Scientist: The target is the Immunity protein 35 domain-containing protein from Bifidobacterium: MDIHEAIKLAEQVYPNMGVFGAAQNDVAWIFGLDFKTAENHPSEVGLPQIAVDKQDGSIHQLTPGTDAFWHYMTPDTEEVPLSSL

The starting nanobody, numbered sequentially along its chain, is: QVQLVESGGGLVQAGGSLRLSCAASRRSHRPFAMAWFRQAPGKEREFVAKIRWSSGSTTYGDSVKGRFTISRDNAEYLVYLQMDSLKPEDTAVYYCAAGFNLNARTGPESYDYWGQGTQVTVSS

The predicted pose of the binder on its target:
Amino acid sequence: MDIHEAIKLAEQVYPNMGVFGAAQNDVAWIFGLDFKTAENHPSEVGLPQIAVDKQDGSIHQLTPGTDAFWHYMTPDTEEVPLSSL
Amino acid sequence: QVQLVESGGGLVQAGGSLRLSCAASRRSHRPFAMAWFRQAPGKEREFVAKIRWSSGSTTYGDSVKGRFTISRDNAEYLVYLQMDSLKPEDTAVYYCAAGFNLNARTGPESYDYWGQGTQVTVSS
């Protein structure tokens, strides 16, 4: 799936958030998410980072040390410029 | 687990130079950003420098701009901090940090793994 399809899947799960950082590798699109409105964003709340599986579209939170994190954060992961979103 | 090991710290006279190195123990998982922080006795941990791994883009703390240079060696998963024109106020424990967050900033909360630190002492 291309990046725009992956963003739509992510936005379906996190409807109050948008993509503010992106990366990819052979297995996943990786997104850093942030709230769309500053009025509802507590300053100390951690921002989600997720993988969208390129094969089946499944969404996984990328918490360091978890199985999903080690599976999707491969050494060939490359950042995607925000200007190309 | 990622283990970070700093080296290159020591005692140096004011006006001198040091080069710190940080090696990651796990090459299979590349961070999005690496950073240096420092902490002097009785002070809060201070951001020193950050480098984005893929782009090589750098960010520096105001107190070190123009004197310190962060760089990387992609092939060996090494990060360096070249410290020139050292001052007594640069005396601190220097920490290497690695972040797997796309939104990594200058705060310590942006970094997931930390080294144990290396002492830098600048005598007058």

Colleague: All the structures and outcomes here are model predictions, and none has been tested experimentally.

Scientist: The first round is Y113M in the binder's CDR3, where tyrosine rests against target P64. What is your verdict?

Colleague: Unfavourable; predicted binding goes down. Methionine finds no lasting contact, so the flat ring probably suits proline better than a flexible chain does. The starting design remains the parent sequence.

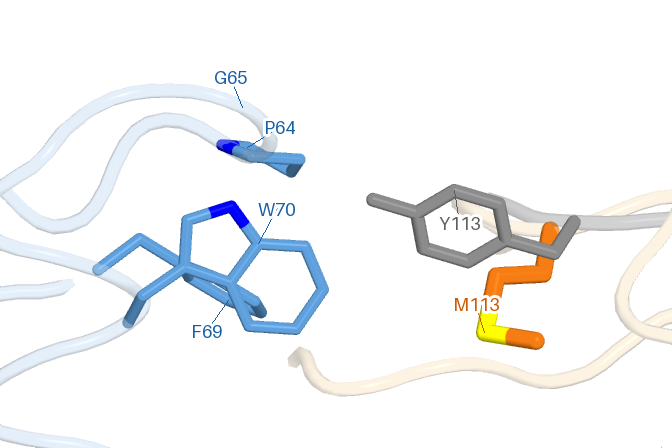
Y113M near target P64, G65, F69 and W70, with the old side chain gray, the new one orange and target residues blue. The close-ups each come from a single predicted structure, whose polar contacts are dashed; the text goes by what most predictions agree on, which may be fewer bonds.

Scientist: Binder R27 has no stable contact, R52 forms a salt bridge with target E79, and Y113 meets target P64. Is R27M+R52Y+Y113M worse at binding than the parent sequence?

Colleague: Yes, it is predicted to be far worse, and is dropped. No reliable bound arrangement emerges. Losing the charge pair may compound the cost of Y113M, but the effects cannot be separated.

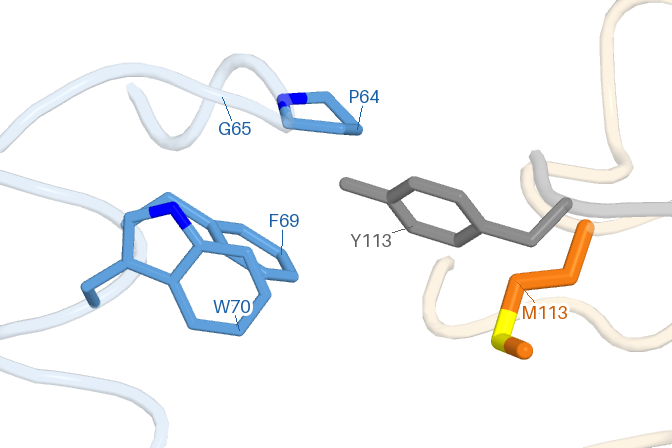
Y113M from this combination, with target P64, G65, F69 and W70.

Scientist: Next is R27F+L102F+N103G. Binder R27 lacks a steady partner, and N103 grazes the area around target F20. Binder L102 nestles against target G21 to A23, I30 to G32 and E79, with a backbone hydrogen bond to Q49. Does this make a weaker binder?

Colleague: Yes, weaker in the prediction, so the parent sequence stays. The variant's placement is too uncertain to read contacts from or to blame any one substitution.

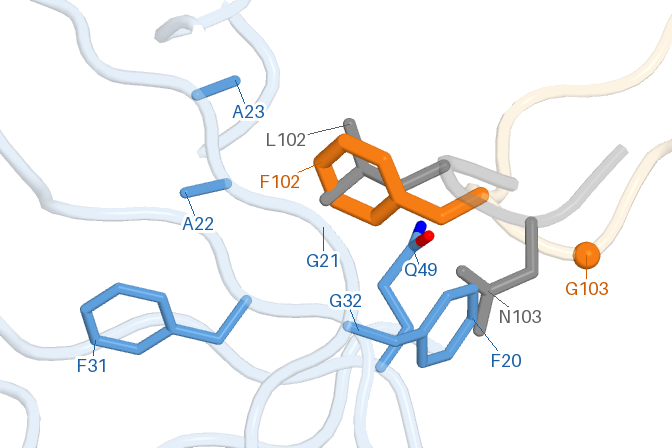
L102F and N103G with target F20, G21, A22, A23, F31, G32 and Q49.

Scientist: How does N103L alone change affinity? That CDR3 asparagine only brushes target F20, G21, G32, L33 and L47.

Colleague: It is expected to raise it. Leucine settles against target F20 and G32, although binder H29 loses its packing with target M73. A nonpolar side chain probably covers this hydrophobic patch better than an amide. N103L joins the parent sequence.

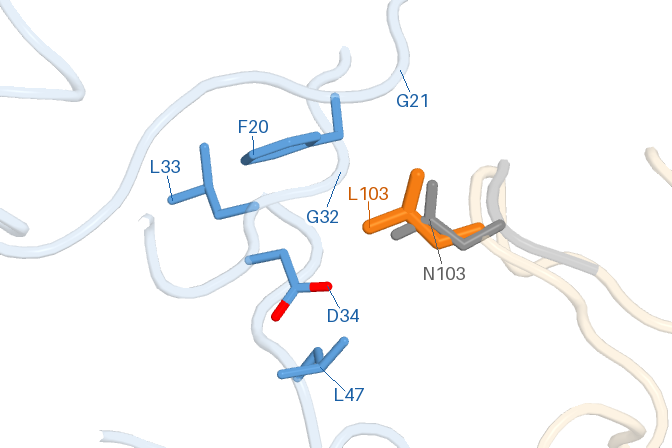
N103L with target F20, G21, G32, L33, D34 and L47.

Scientist: In CDR1, F32 lies against target A23, M73, T77 and E79. What verdict would you give F32K?

Colleague: Unfavourable; computed binding falls, so F32 stays. Lysine keeps only target M73 and forms no salt bridge with E79. Binder N101 gains contacts with target L47 and Q49, but these apparently cannot replace the ring's broad packing.

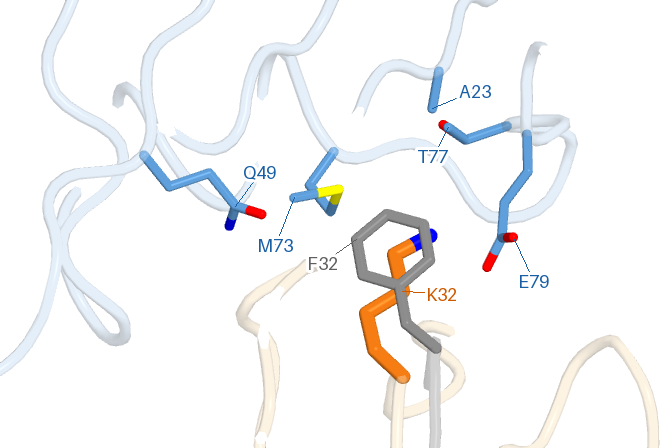
F32K with target A23, Q49, M73, T77 and E79.

Scientist: Binder L102 now touches target G21, A22, I30, F31 and E79, and its backbone bonds to Q49. Is L102F alone worse than the parent sequence?

Colleague: Yes, far worse as modelled, and leucine is retained. Phenylalanine keeps those contacts and adds packing with target A23 and Q49, but binder R26 loses target W70 and binder L103 loses target G32. The bulkier ring may fit only by displacing other parts of the binder.

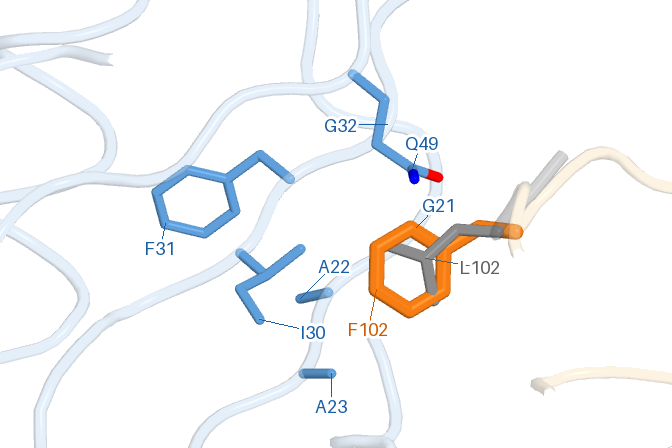
L102F with target G21, A22, A23, I30, F31, G32 and Q49.

Scientist: S28 in CDR1 sits against target P75. Does S28G weaken binding?

Colleague: No, predicted binding is about the same. Glycine hardly reaches P75, which suggests that contact contributes little. The substitution is not carried forward.

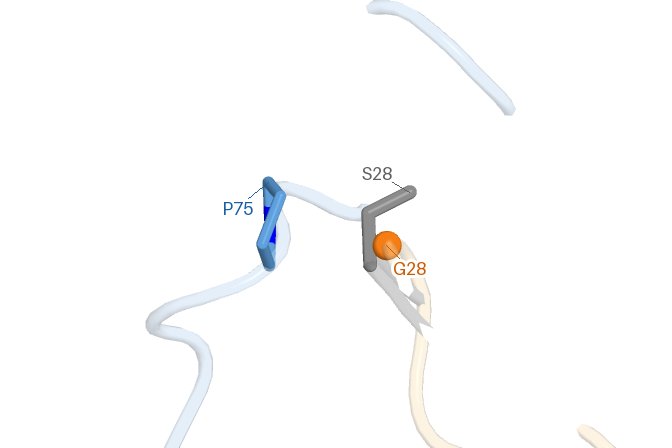
S28G with target P75.

Scientist: In CDR3, F100 leans on target F69, and its backbone hydrogen-bonds to target Q49. How does F100L change affinity?

Colleague: It is predicted to lower it, so the parent sequence is unchanged. Leucine keeps both contacts, but binder R26 loses target W70 and binder D112 loses target P64. The local contacts do not explain the drop, though an aromatic ring may fit target F69 better and help seat the binder.

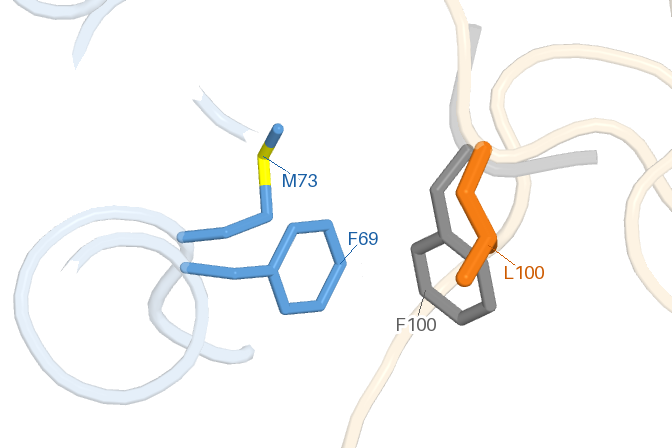
F100L with target F69 and M73.

Scientist: S110 in CDR3 makes no persistent contact with the target. What is the verdict on S110G?

Colleague: Favourable; modelled binding goes up, and S110G is kept. Glycine makes no steady contact either, but binder L103 now reaches target P42, while binder R30 and R105 hydrogen-bond to the backbones of target T77 and P42, respectively. Glycine allows backbone angles that serine disfavours, so the loop may settle better, though that is an indirect inference.

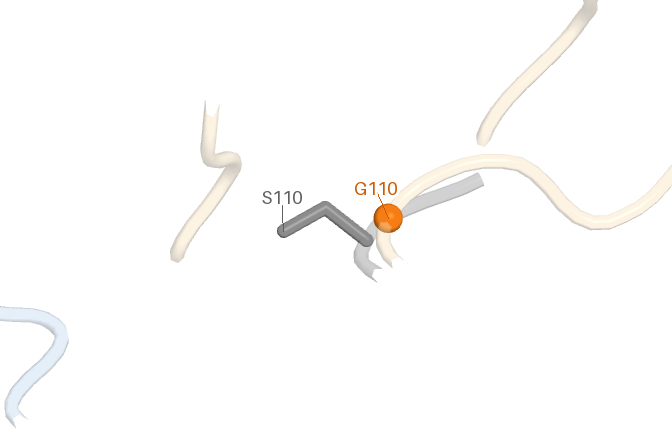
S110G, with no target residue close enough to be drawn.

Scientist: W53 in CDR2 also lacks a stable partner. Is W53R worse at binding than the parent sequence?

Colleague: No, it is computed to be better. Arginine forms a salt bridge with target E78 and a hydrogen bond to the T77 backbone. Binder R30 trades its own T77 bond for a salt bridge with E78, binder H29 reaches target T74, and binder R105 bonds to the backbone of target E44. A long, positive side chain seems well matched to the acidic loop around E78. W53R enters the parent sequence.

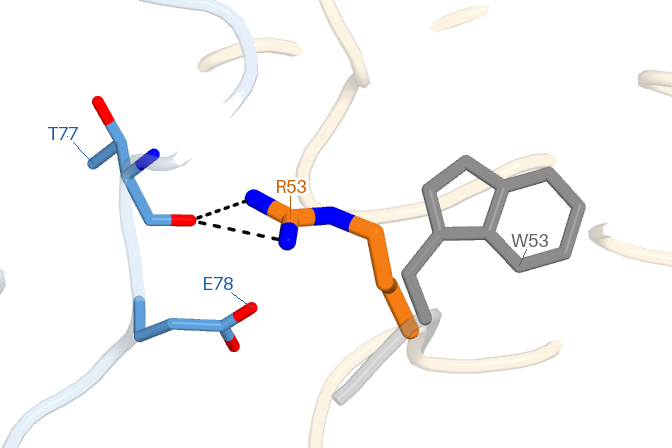
W53R with target T77 and E78.

Scientist: Binder H29 touches target W70, M73, T74 and P75, hydrogen-bonding to the backbones of the first two. Binder A33 has no steady contact, and D112 meets target P64. Does H29P+A33T+D112S make a weaker binder?

Colleague: No, a stronger one by prediction, and all three are carried forward. P29 lies against target F69, W70 and M73, T33 still has no partner, and S112 keeps target P64. Framework V2 gains target W70, while binder R105 loses its bond to target E44. Proline's nonpolar ring may suit that hydrophobic surface enough to offset the lost hydrogen bonds, but no single substitution can take the credit.

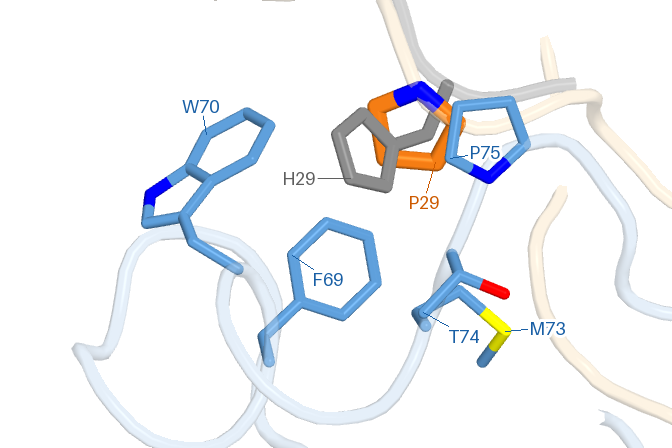
H29P with target F69, W70, M73, T74 and P75.

Scientist: Binder L102 currently contacts target G21, A22, I30, F31, G32, Q49 and E79. How does L102A change affinity?

Colleague: It is expected to lower it sharply, so it is discarded. Alanine keeps the backbone bond to target Q49 but packs against only G21 and A22. Despite some new contacts nearby, others disappear, including the salt bridge from binder R53 to target E78. Taken with L102F, this suggests a site sized for leucine, which alanine underfills and phenylalanine crowds.

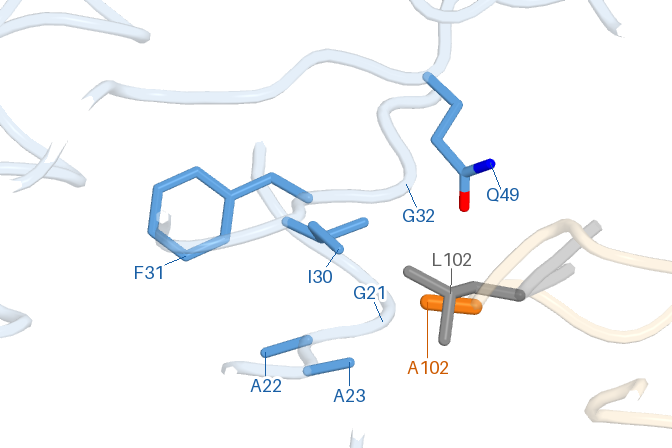
L102A with target G21, A22, A23, I30, F31, G32 and Q49.

Scientist: Binder F32 still spans target A23, M73, T77 and E79. What verdict would you give F32V?

Colleague: Strongly unfavourable; computed binding drops a long way, and it is not kept. Valine merely grazes target E79, and binder R30 and R53 both lose their salt bridges to target E78. Valine is hydrophobic but probably too short to fill the space and support the neighbouring charge pairs.

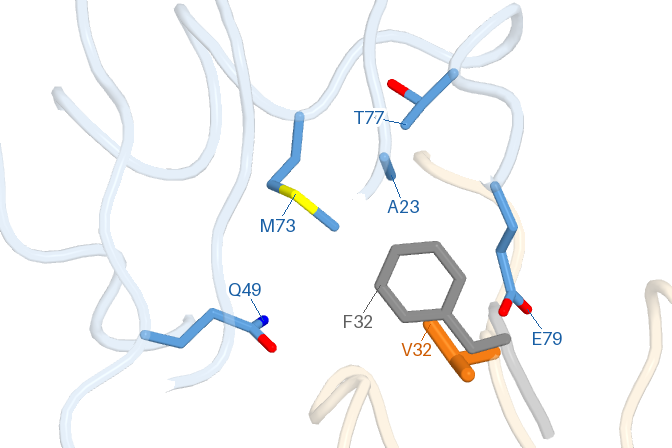
F32V with target A23, Q49, M73, T77 and E79.

Scientist: Binder F32 has those same partners, S54 touches and hydrogen-bonds to target E79, and N101 skims target Q49. Is F32M+S54R+N101S worse than the parent sequence?

Colleague: Yes, far worse in the prediction, and the parent sequence stands. M32 only brushes the ring's former partners, and S101 remains marginal. R54 bonds to the backbone of target E79 and pairs with E78, while binder R30 loses its bridge there. Losing the ring is a plausible cause, given F32K and F32V, but this round does not isolate it.

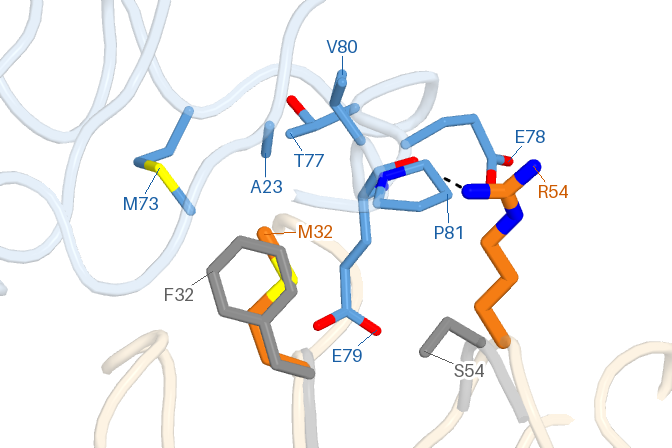
F32M and S54R with target A23, M73, T77, E78, E79, V80 and P81.

Scientist: Binder F32 and S54 start from those same contacts, and L103 rests on target F20, G32 and P42. Does F32L+S54I+L103S weaken binding?

Colleague: Yes, predicted binding is much weaker, so it is set aside. L32 scarcely reaches target T77, and S103 only grazes target L47. I54 lies against target E78 and E79 but lacks serine's hydrogen bond. Binder S55 and R105 gain polar contacts with target E79 and D34, respectively, which probably cannot compensate for poorer packing at two sites. Each substitution's share is unknown.

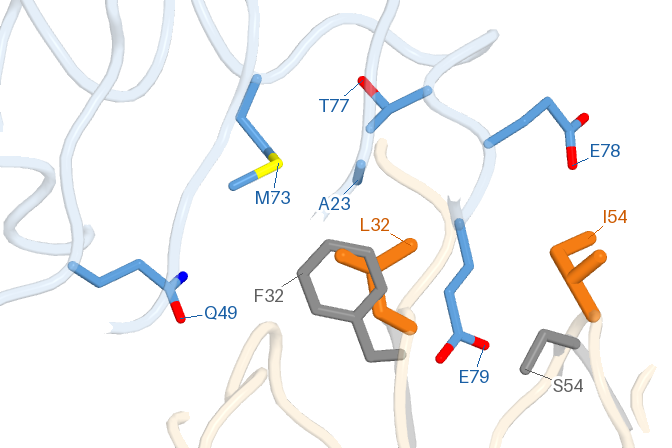
F32L and S54I with target A23, Q49, M73, T77, E78 and E79.

Scientist: Binder F100 still meets target F69 and holds target Q49 through its backbone. How does F100G change affinity?

Colleague: It is expected to lower it greatly, and F100 stays. The binder cannot be placed with confidence, so its new contacts are unknown. As with F100L, removing the ring probably costs aromatic packing, and glycine may also loosen the loop.

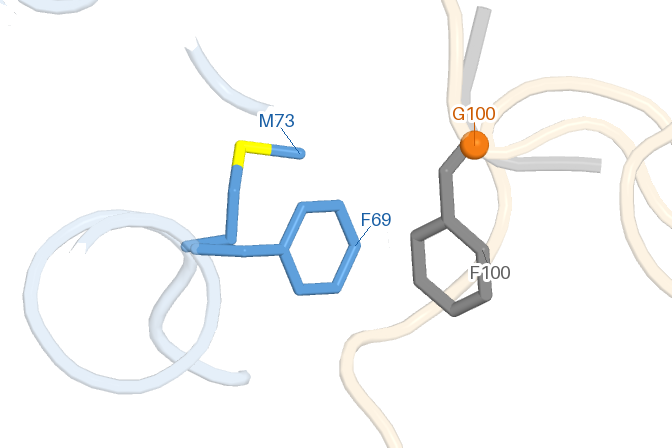
F100G with target F69 and M73.

Scientist: Which design comes out best overall?

Colleague: The one carrying H29P+A33T+W53R+N103L+S110G+D112S. It is predicted to bind far better than the start, with a confidently modelled interface. Its sequence is: QVQLVESGGGLVQAGGSLRLSCAASRRSPRPFTMAWFRQAPGKEREFVAKIRRSSGSTTYGDSVKGRFTISRDNAEYLVYLQMDSLKPEDTAVYYCAAGFNLLARTGPEGYSYWGQGTQVTVSS

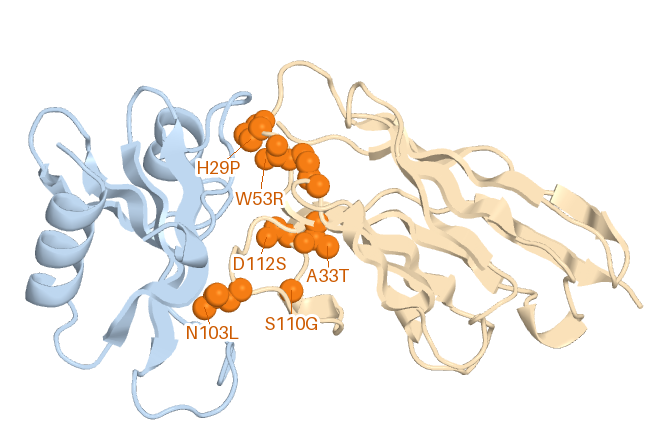
The whole final complex, with the target pale blue, the binder pale orange and side chains that differ from the start as orange spheres.

Scientist: What does this target want from a binder?

Colleague: The predictions favour closely fitted hydrophobic side chains. They prefer phenylalanine at binder position 32, against target A23 and M73, and at 100, against target F69. Leucine suits 102, on the target strands around A22 and I30, and also 103, beside target F20. The backbones of binder 100 and 102 hold target Q49, and Y113 covers target P64 and W70.

Beside that core, they favour binder R30, R52 and R53 facing target E78 and E79, with binder S54 adding a hydrogen bond. Glycine is preferred at binder 110, and P29, T33 and S112 are supported as a group. They argue against giving up the rings at 32, 100 or 113, against shrinking or enlarging L102, and against trading core packing for extra polar contacts.